# Fitting an antibody Fv to ribosomal protein uS17

An arginine right after the opening methionine marks this site on small ribosomal subunit protein uS17 from Mycoplasmoides gallisepticum. It sits in a loop leading into strands that mix basic and hydrophobic side chains.

Target sequence: MRNSRKVLMGVVVSDKMQKTATVKVESKNRHPFYHKLVISHKKYHVHNEEGENAAKVGDKVLIMETRPLSATKRWRIAKIIERAK

Starting design: VH: QVQLVESGGGVVRPGRSLRLSCAASGFTFSSYDMNWVRQAPGKGLEWVAYIRYDGSKKYYRDSVKGRFTISRDDSKNTLYLQMNSLRTEDTAVYYCARADVFEYSPDYYAQDMDVWGLGTTVTVSS VL: DIVMTQSPLSLSVTPGEPASISCRSSQSLPSYYDDLSVDWYLQKPGHSPQLLIYLRRVNSSGVPDRFSGSGSGTEYTLKISRVEAEDVGVYYCMQRDPKSPTFGQGTKLEIK

This is the structural model for those sequences.
Amino acid sequence: MRNSRKVLMGVVVSDKMQKTATVKVESKNRHPFYHKLVISHKKYHVHNEEGENAAKVGDKVLIMETRPLSATKRWRIAKIIERAK
Amino acid sequence: QVQLVESGGGVVRPGRSLRLSCAASGFTFSSYDMNWVRQAPGKGLEWVAYIRYDGSKKYYRDSVKGRFTISRDDSKNTLYLQMNSLRTEDTAVYYCARADVFEYSPDYYAQDMDVWGLGTTVTVSS
Amino acid sequence: DIVMTQSPLSLSVTPGEPASISCRSSQSLPSYYDDLSVDWYLQKPGHSPQLLIYLRRVNSSGVPDRFSGSGSGTEYTLKISRVEAEDVGVYYCMQRDPKSPTFGQGTKLEIK
Repeated sequence: MRNSRKVLMGVVVSDKMQKTATVKVESKNRHPFYHKLVISHKKYHVHNEEGENAAKVGDKVLIMETRPLSATKRWRIAKIIERAK
Repeated sequence: QVQLVESGGGVVRPGRSLRLSCAASGFTFSSYDMNWVRQAPGKGLEWVAYIRYDGSKKYYRDSVKGRFTISRDDSKNTLYLQMNSLRTEDTAVYYCARADVFEYSPDYYAQDMDVWGLGTTVTVSS
Repeated sequence: DIVMTQSPLSLSVTPGEPASISCRSSQSLPSYYDDLSVDWYLQKPGHSPQLLIYLRRVNSSGVPDRFSGSGSGTEYTLKISRVEAEDVGVYYCMQRDPKSPTFGQGTKLEIK
């Protein structure tokens, strides 16, 4: 099993839990039969920093798998791409 | 404690061969891609070779293609660099380095080298 | 091959003052999420290189704010907001392509 870390882009949809954010990640795939883009979403519970660097609801972020894969796999905020307006 | 220790360096004449070893400990060696990076005396860092964790892909800098072979033995937690037809410009300290690899898309991967060994010195001179 | 060109090659800084090192690539690097195409390494005198900072900000403990990386396309910069004595050494940028990573030629940082 490869131990590479995935990096995903999404939007923070909840920051209510302490040091935890919920990030919604959109996937766009072309349906092989209908020849249309199919959009799907998945929510991830990710580790969030505190203070000025904390990600907040509406922020566009990168999330990253924690290193290396262990018995408990986790995600974390890697970068805030764009703050909500 | 994560550790990489190189060995097998020495002084050889041009045209000869050397085999470098890198012993890994403190992590699951078979799960990590690996690199060799070298540094000529008083010069900067120069990437030499890369091997995928499963050995399925190997990449080399152009100047060593056909002369150097990277390999791994996961049962011994050891990375190798077989260096044939050595030239004076191959004189350097050789480091092994563990790659931490990131998948941004199926078509785009990137690495950083998060753990480095202490290096082993190769001198190629007449 | 992608050539990485660093500037300046040598830098002498008074402690507590800022420093800035730039790295230019010979061709545009992938712009996935801005500054994730380049990493920075520090080689302290007499030591092996070490991955200097987490420009990707992946550490659970975070990255000290006095080191920061930025850039896109062909221009990348490492900034040190307040240089300390332990920052002495040679700094290398590296473009991160697993197939053929390439290093800049290095920038030596010294304390005045």

Numbering is sequential along each chain, and binder residues are labelled heavy or light. Every structure and change in binding here is predicted rather than measured.

At the start, heavy V101 and E103 in CDR-H3 form backbone hydrogen bonds with the strand carrying target R5 and V7. Each candidate is compared with the parent sequence, the best design so far.

## Heavy R52W and heavy D100E

Heavy R52 in CDR-H2 lies near the similarly charged target R2, while heavy D100 in CDR-H3 forms salt bridges with target R5 and R67. The candidate ranks slightly better and becomes the parent sequence. The tryptophan rests against target R2, and the glutamate keeps only the R5 bridge. Reduced repulsion may help, though neither mutation is tested alone.

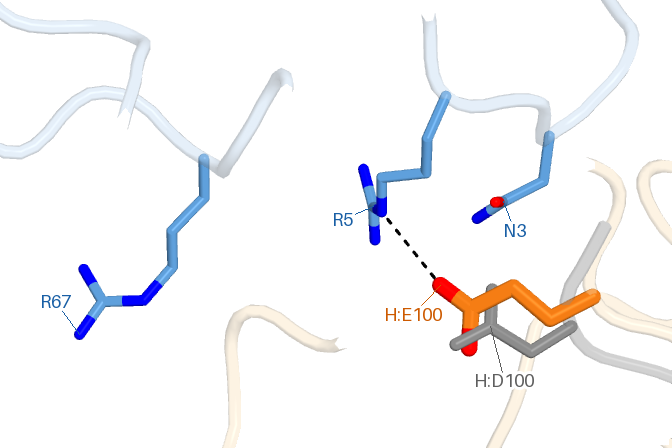
Heavy D100E, with the old side chain gray, the new one orange, and target N3, R5 and R67 blue. These views use one predicted model apiece and draw its polar contacts as dashes; a bond that most other predictions lack is treated as absent in the text.

## Heavy V101W and light L55F

Heavy V101 touches target S4 and pairs with the R5 backbone; light L55 in CDR-L2 has no steady contact. Computed binding goes down, so both mutations are dropped. The tryptophan also reaches target R2, and the phenylalanine grazes target I77, A78 and K79. The pose shifts and heavy F102 loses target V7, possibly because of the added bulk.

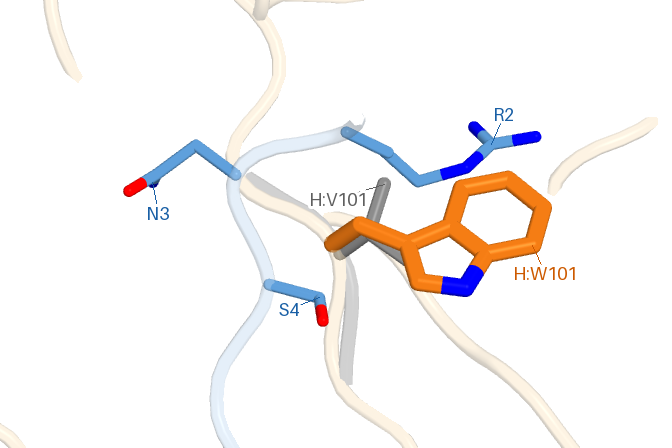
Heavy V101W with target R2, N3 and S4.

## Light R56A and light V58L

In CDR-L2, light R56 brushes target M64 and light V58 lies against target R76. The ranking is about the same, and the parent sequence stays. In a shifted pose, the alanine has no steady partner and the leucine meets target M64, apparently an even exchange.

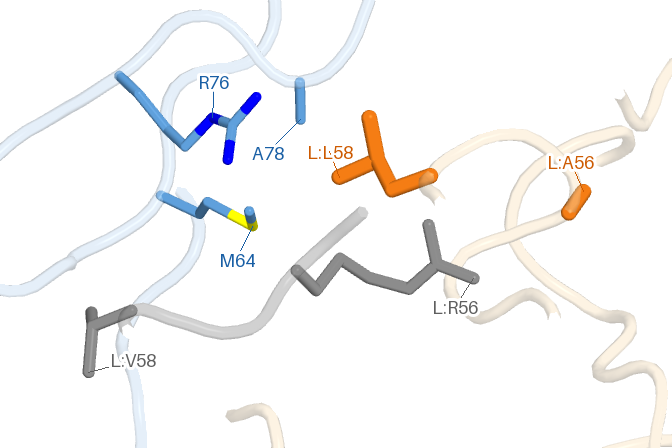
Light V58L and R56A with target M64, R76 and A78, the old binder overlaid on the new pose.

## Heavy Y32T and heavy E103W

Heavy Y32 in CDR-H1 grazes target N3; heavy E103 touches target K6 and pairs with the R5 and V7 backbone. This candidate is a far poorer predicted binder and is discarded. It cannot be placed reliably on the target, so no contacts explain the loss.

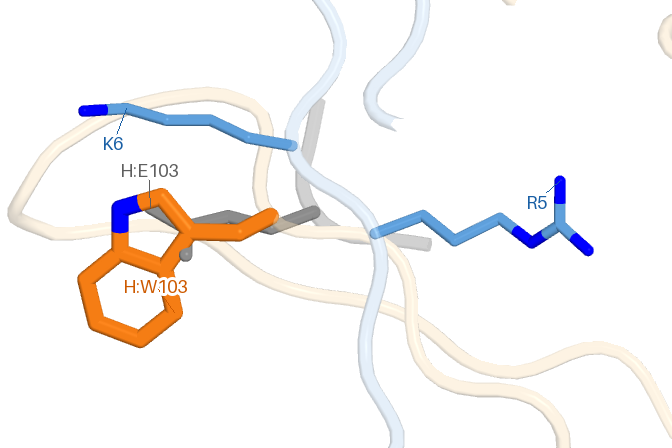
Heavy E103W with target R5 and K6.

## Heavy Y32S and light L55Y

Heavy Y32 just reaches target N3, and light L55 lacks a steady partner. The pair ranks worse and is left behind. The serine loses its contact, while the new tyrosine hydrogen-bonds to target N53. Perhaps the heavy-chain ring supports its loop, but the contacts give no clear cause.

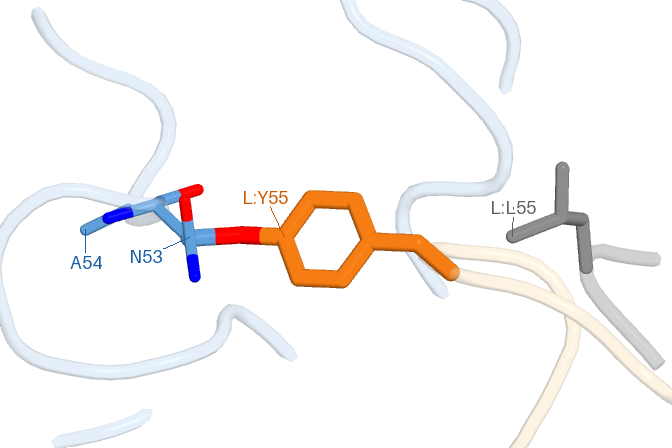
Light L55Y with target N53 and A54, the old binder overlaid on the new pose.

## Heavy Y104F and light R56A

Heavy Y104 in CDR-H3 sits against target V7, and light R56 skims target M64. Computed binding goes up, and both mutations enter the parent sequence. The phenylalanine keeps target V7; the alanine makes no steady contact. As the pose shifts, light Y33, Y54 and L55 gain target L8, M64 and V7, respectively. Shedding a hydroxyl and a charge may together suit this hydrophobic patch.

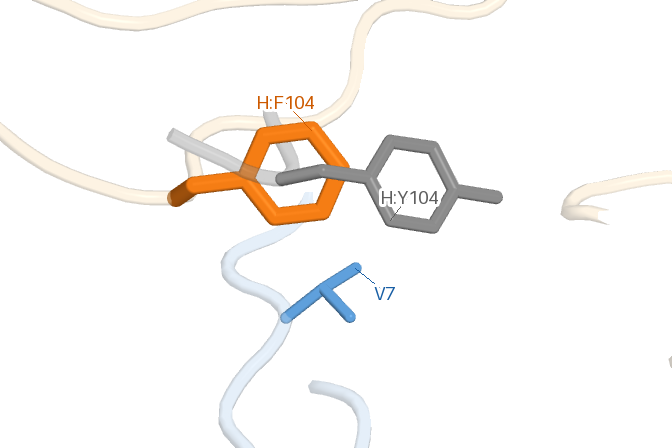
Heavy Y104F with target V7.

## Light S31D

Light S31 in CDR-L1 has no stable target contact. Predicted binding is essentially unchanged, and the mutation is not kept. The aspartate finds no partner either. Elsewhere, heavy E100 and D114 gain salt bridges to target R67 without evident net benefit.

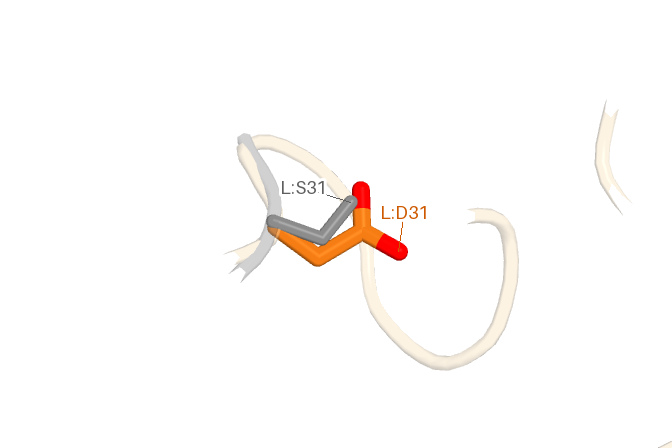
Light S31D, with no target residue near enough to draw.

## Heavy E100D and light Y54D

Heavy E100 bridges to target R5, while the framework residue light Y54 leans on target M64. The candidate ranks far worse and is rejected. Heavy D100 retains the bridge, but light D54 only brushes target R5 and R67 in a shifted pose. Losing the ring beside methionine is a plausible cause, though not an isolated one.

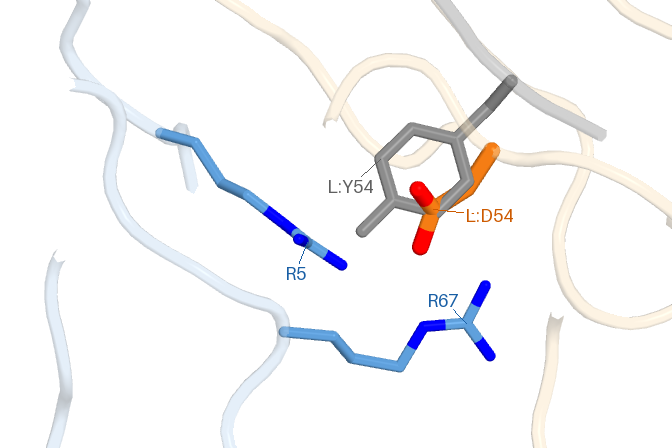
Light Y54D with target R5 and R67, the old binder overlaid on the new pose.

## Heavy W52K and heavy V101T

Heavy W52 and V101 both touch target R2, and the valine also contacts target S4 and R5. The pair is predicted to bind worse, so the parent sequence stands. The threonine keeps target S4 and the R5 backbone bond. The lysine puts positive charge beside target R2, which suggests repulsion.

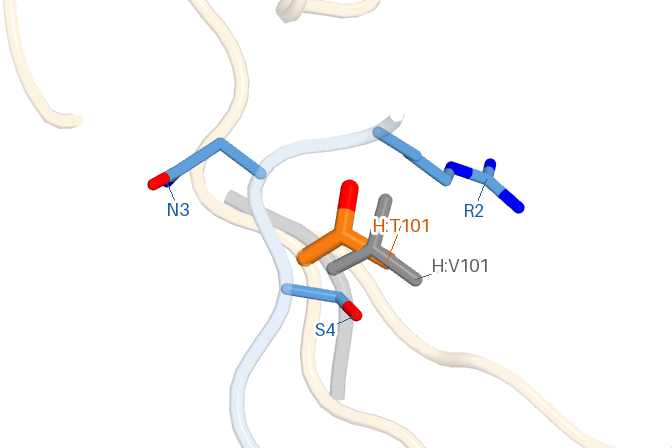
Heavy V101T with target R2, N3 and S4.

## Heavy D33W and light L55F

Heavy D33 in CDR-H1 forms a salt bridge with target R2, and light L55 now touches target V7. Computed binding falls steeply, and neither mutation is kept. No dependable pose emerges, so the lost charge pair and crowding are only possible explanations.

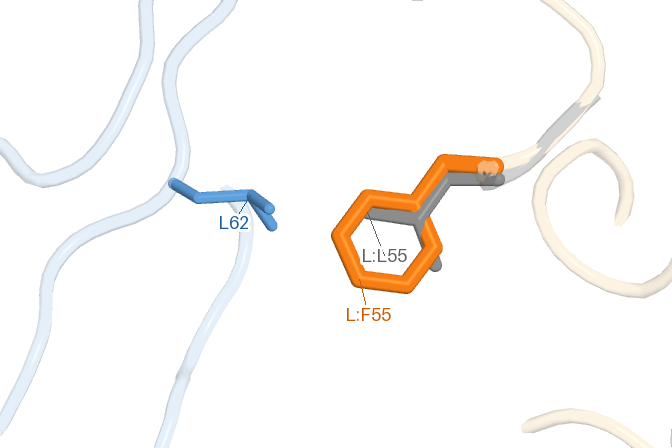
Light L55F with target L62, the old binder overlaid on the new pose.

## Heavy V101E

Heavy V101 lies against target R2 and S4 and bonds to the R5 backbone. The candidate ranks about level and is not adopted. Glutamate preserves these contacts, adding a salt bridge to target R2 and a hydrogen bond to S4. The cost of stripping water from its charge may cancel those gains.

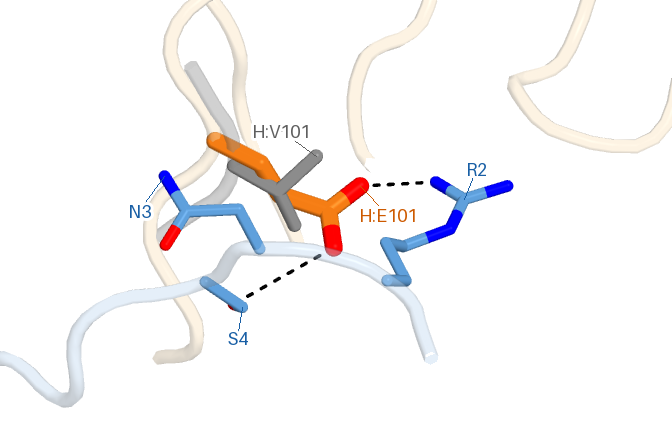
Heavy V101E with target R2, N3 and S4.

## Heavy W52R and light R57S

Heavy W52 rests against target R2, and light R57 in CDR-L2 against target K79. A far poorer predicted binder results, leaving the parent sequence in place. The serine still touches target K79 and hydrogen-bonds to it, but light Y33 loses contacts with target L8 and M9. The restored arginine again sits near target R2, so repulsion probably contributes.

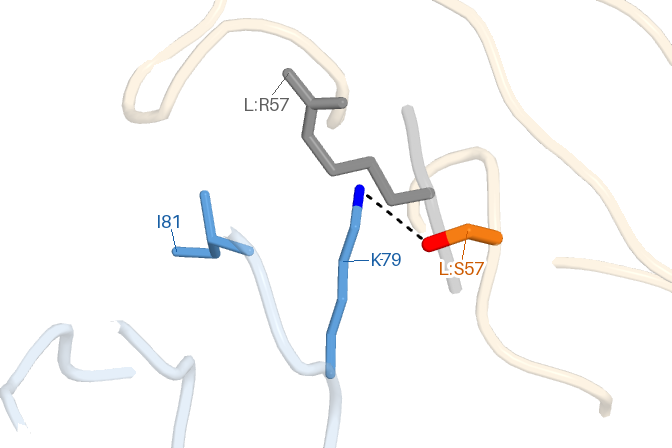
Light R57S with target K79 and I81.

## Heavy E103Y

Heavy E103 contacts target K6 and the backbone of R5 and V7. Computed binding holds about steady, and glutamate stays. The tyrosine keeps the backbone bonds and spreads across target S4, R5 and K6, while heavy E100 loses its salt bridge. These changes may offset each other.

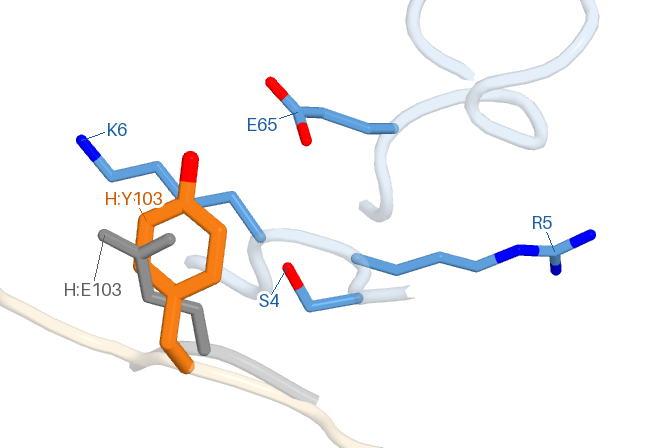
Heavy E103Y with target S4, R5, K6 and E65.

## Heavy V101T

Heavy V101 touches target R2 and S4 and pairs with the R5 backbone. This candidate is predicted to bind better and becomes the parent sequence. Threonine keeps target S4 and R5, heavy S31 gains target N3, and heavy W52 loses target R2. A small polar side chain may suit this polar loop. The result also points to heavy W52K as the liability in the earlier pair.

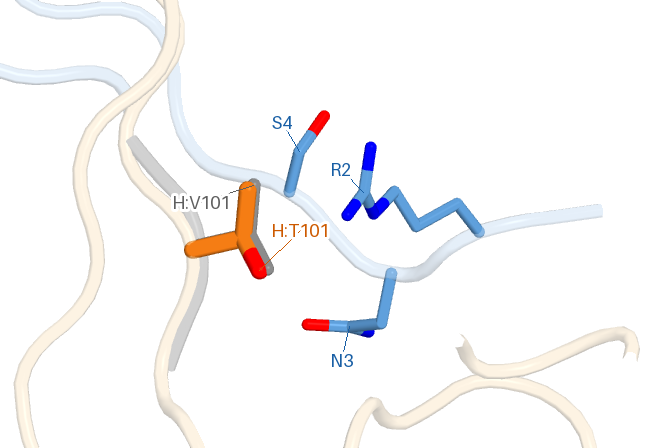
Heavy V101T with target R2, N3 and S4.

## Light R96N

Light R96 in CDR-L3 makes no lasting target contact. The ranking scarcely moves, and the mutation is set aside. Asparagine likewise has no partner, and the contacts gained and lost around the target's N-terminus seem to balance.

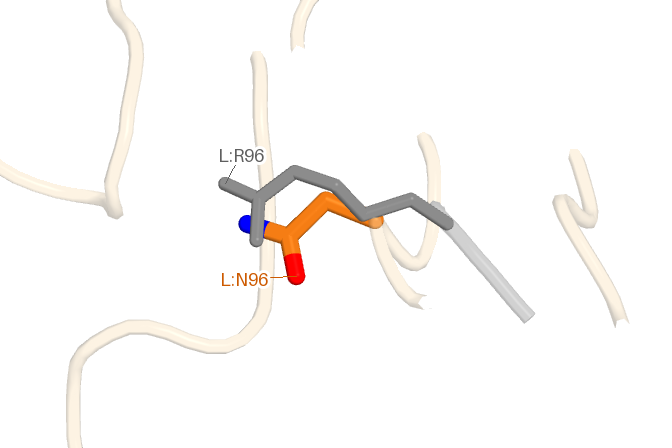
Light R96N, with no target residue near enough to draw.

## Heavy D33Y and light Y33M

Heavy D33 pairs its charge with target R2; light Y33 in CDR-L1 touches target L8 and M9 and hydrogen-bonds to the M9 backbone. The candidate ranks far worse and is dropped. Its placement is too uncertain to interpret, and either mutation could have removed an anchor.

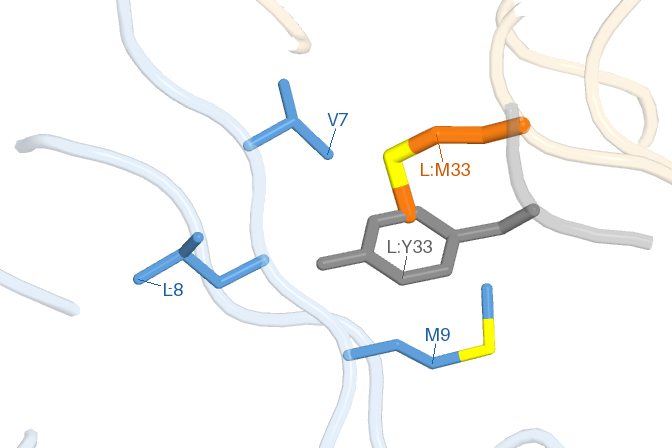
Light Y33M with target V7, L8 and M9.

## The resulting design

The overall best carries heavy R52W, D100E, V101T and Y104F with light R56A. It ranks far better than the start, and its predicted interface is moderately confident.

Final design: VH: QVQLVESGGGVVRPGRSLRLSCAASGFTFSSYDMNWVRQAPGKGLEWVAYIWYDGSKKYYRDSVKGRFTISRDDSKNTLYLQMNSLRTEDTAVYYCARAETFEFSPDYYAQDMDVWGLGTTVTVSS VL: DIVMTQSPLSLSVTPGEPASISCRSSQSLPSYYDDLSVDWYLQKPGHSPQLLIYLARVNSSGVPDRFSGSGSGTEYTLKISRVEAEDVGVYYCMQRDPKSPTFGQGTKLEIK

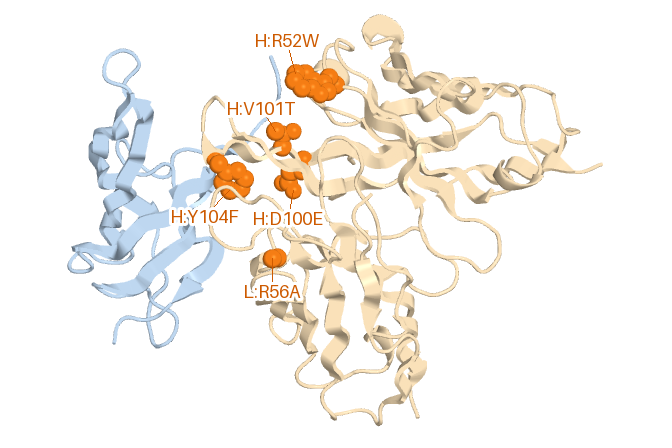
The whole final complex, with the target pale blue, the binder pale orange, and side chains that differ from the start as orange spheres.

## What uS17 wants from a binder

The predictions favor a CDR-H3 whose backbone pairs with target R5 and V7, with threonine at heavy 101 and either glutamate or tyrosine at heavy 103. Acidic heavy D33 and E100 meet target R2 and R5. At heavy 52, avoiding positive charge seems to matter more than the tryptophan's own contact.

The hydrophobic surface is served by rings and nonpolar side chains: heavy F102 and F104 and light Y54 and L55 around target V7 and M64, and light Y33 on target L8 and M9.

The predictions discourage replacing heavy Y32, heavy D33, light Y33 or light Y54, and placing tryptophan at heavy 101 or 103 or an aromatic at light 55, although all these warnings come from paired mutations. Extra salt bridges alone do not reliably raise computed binding.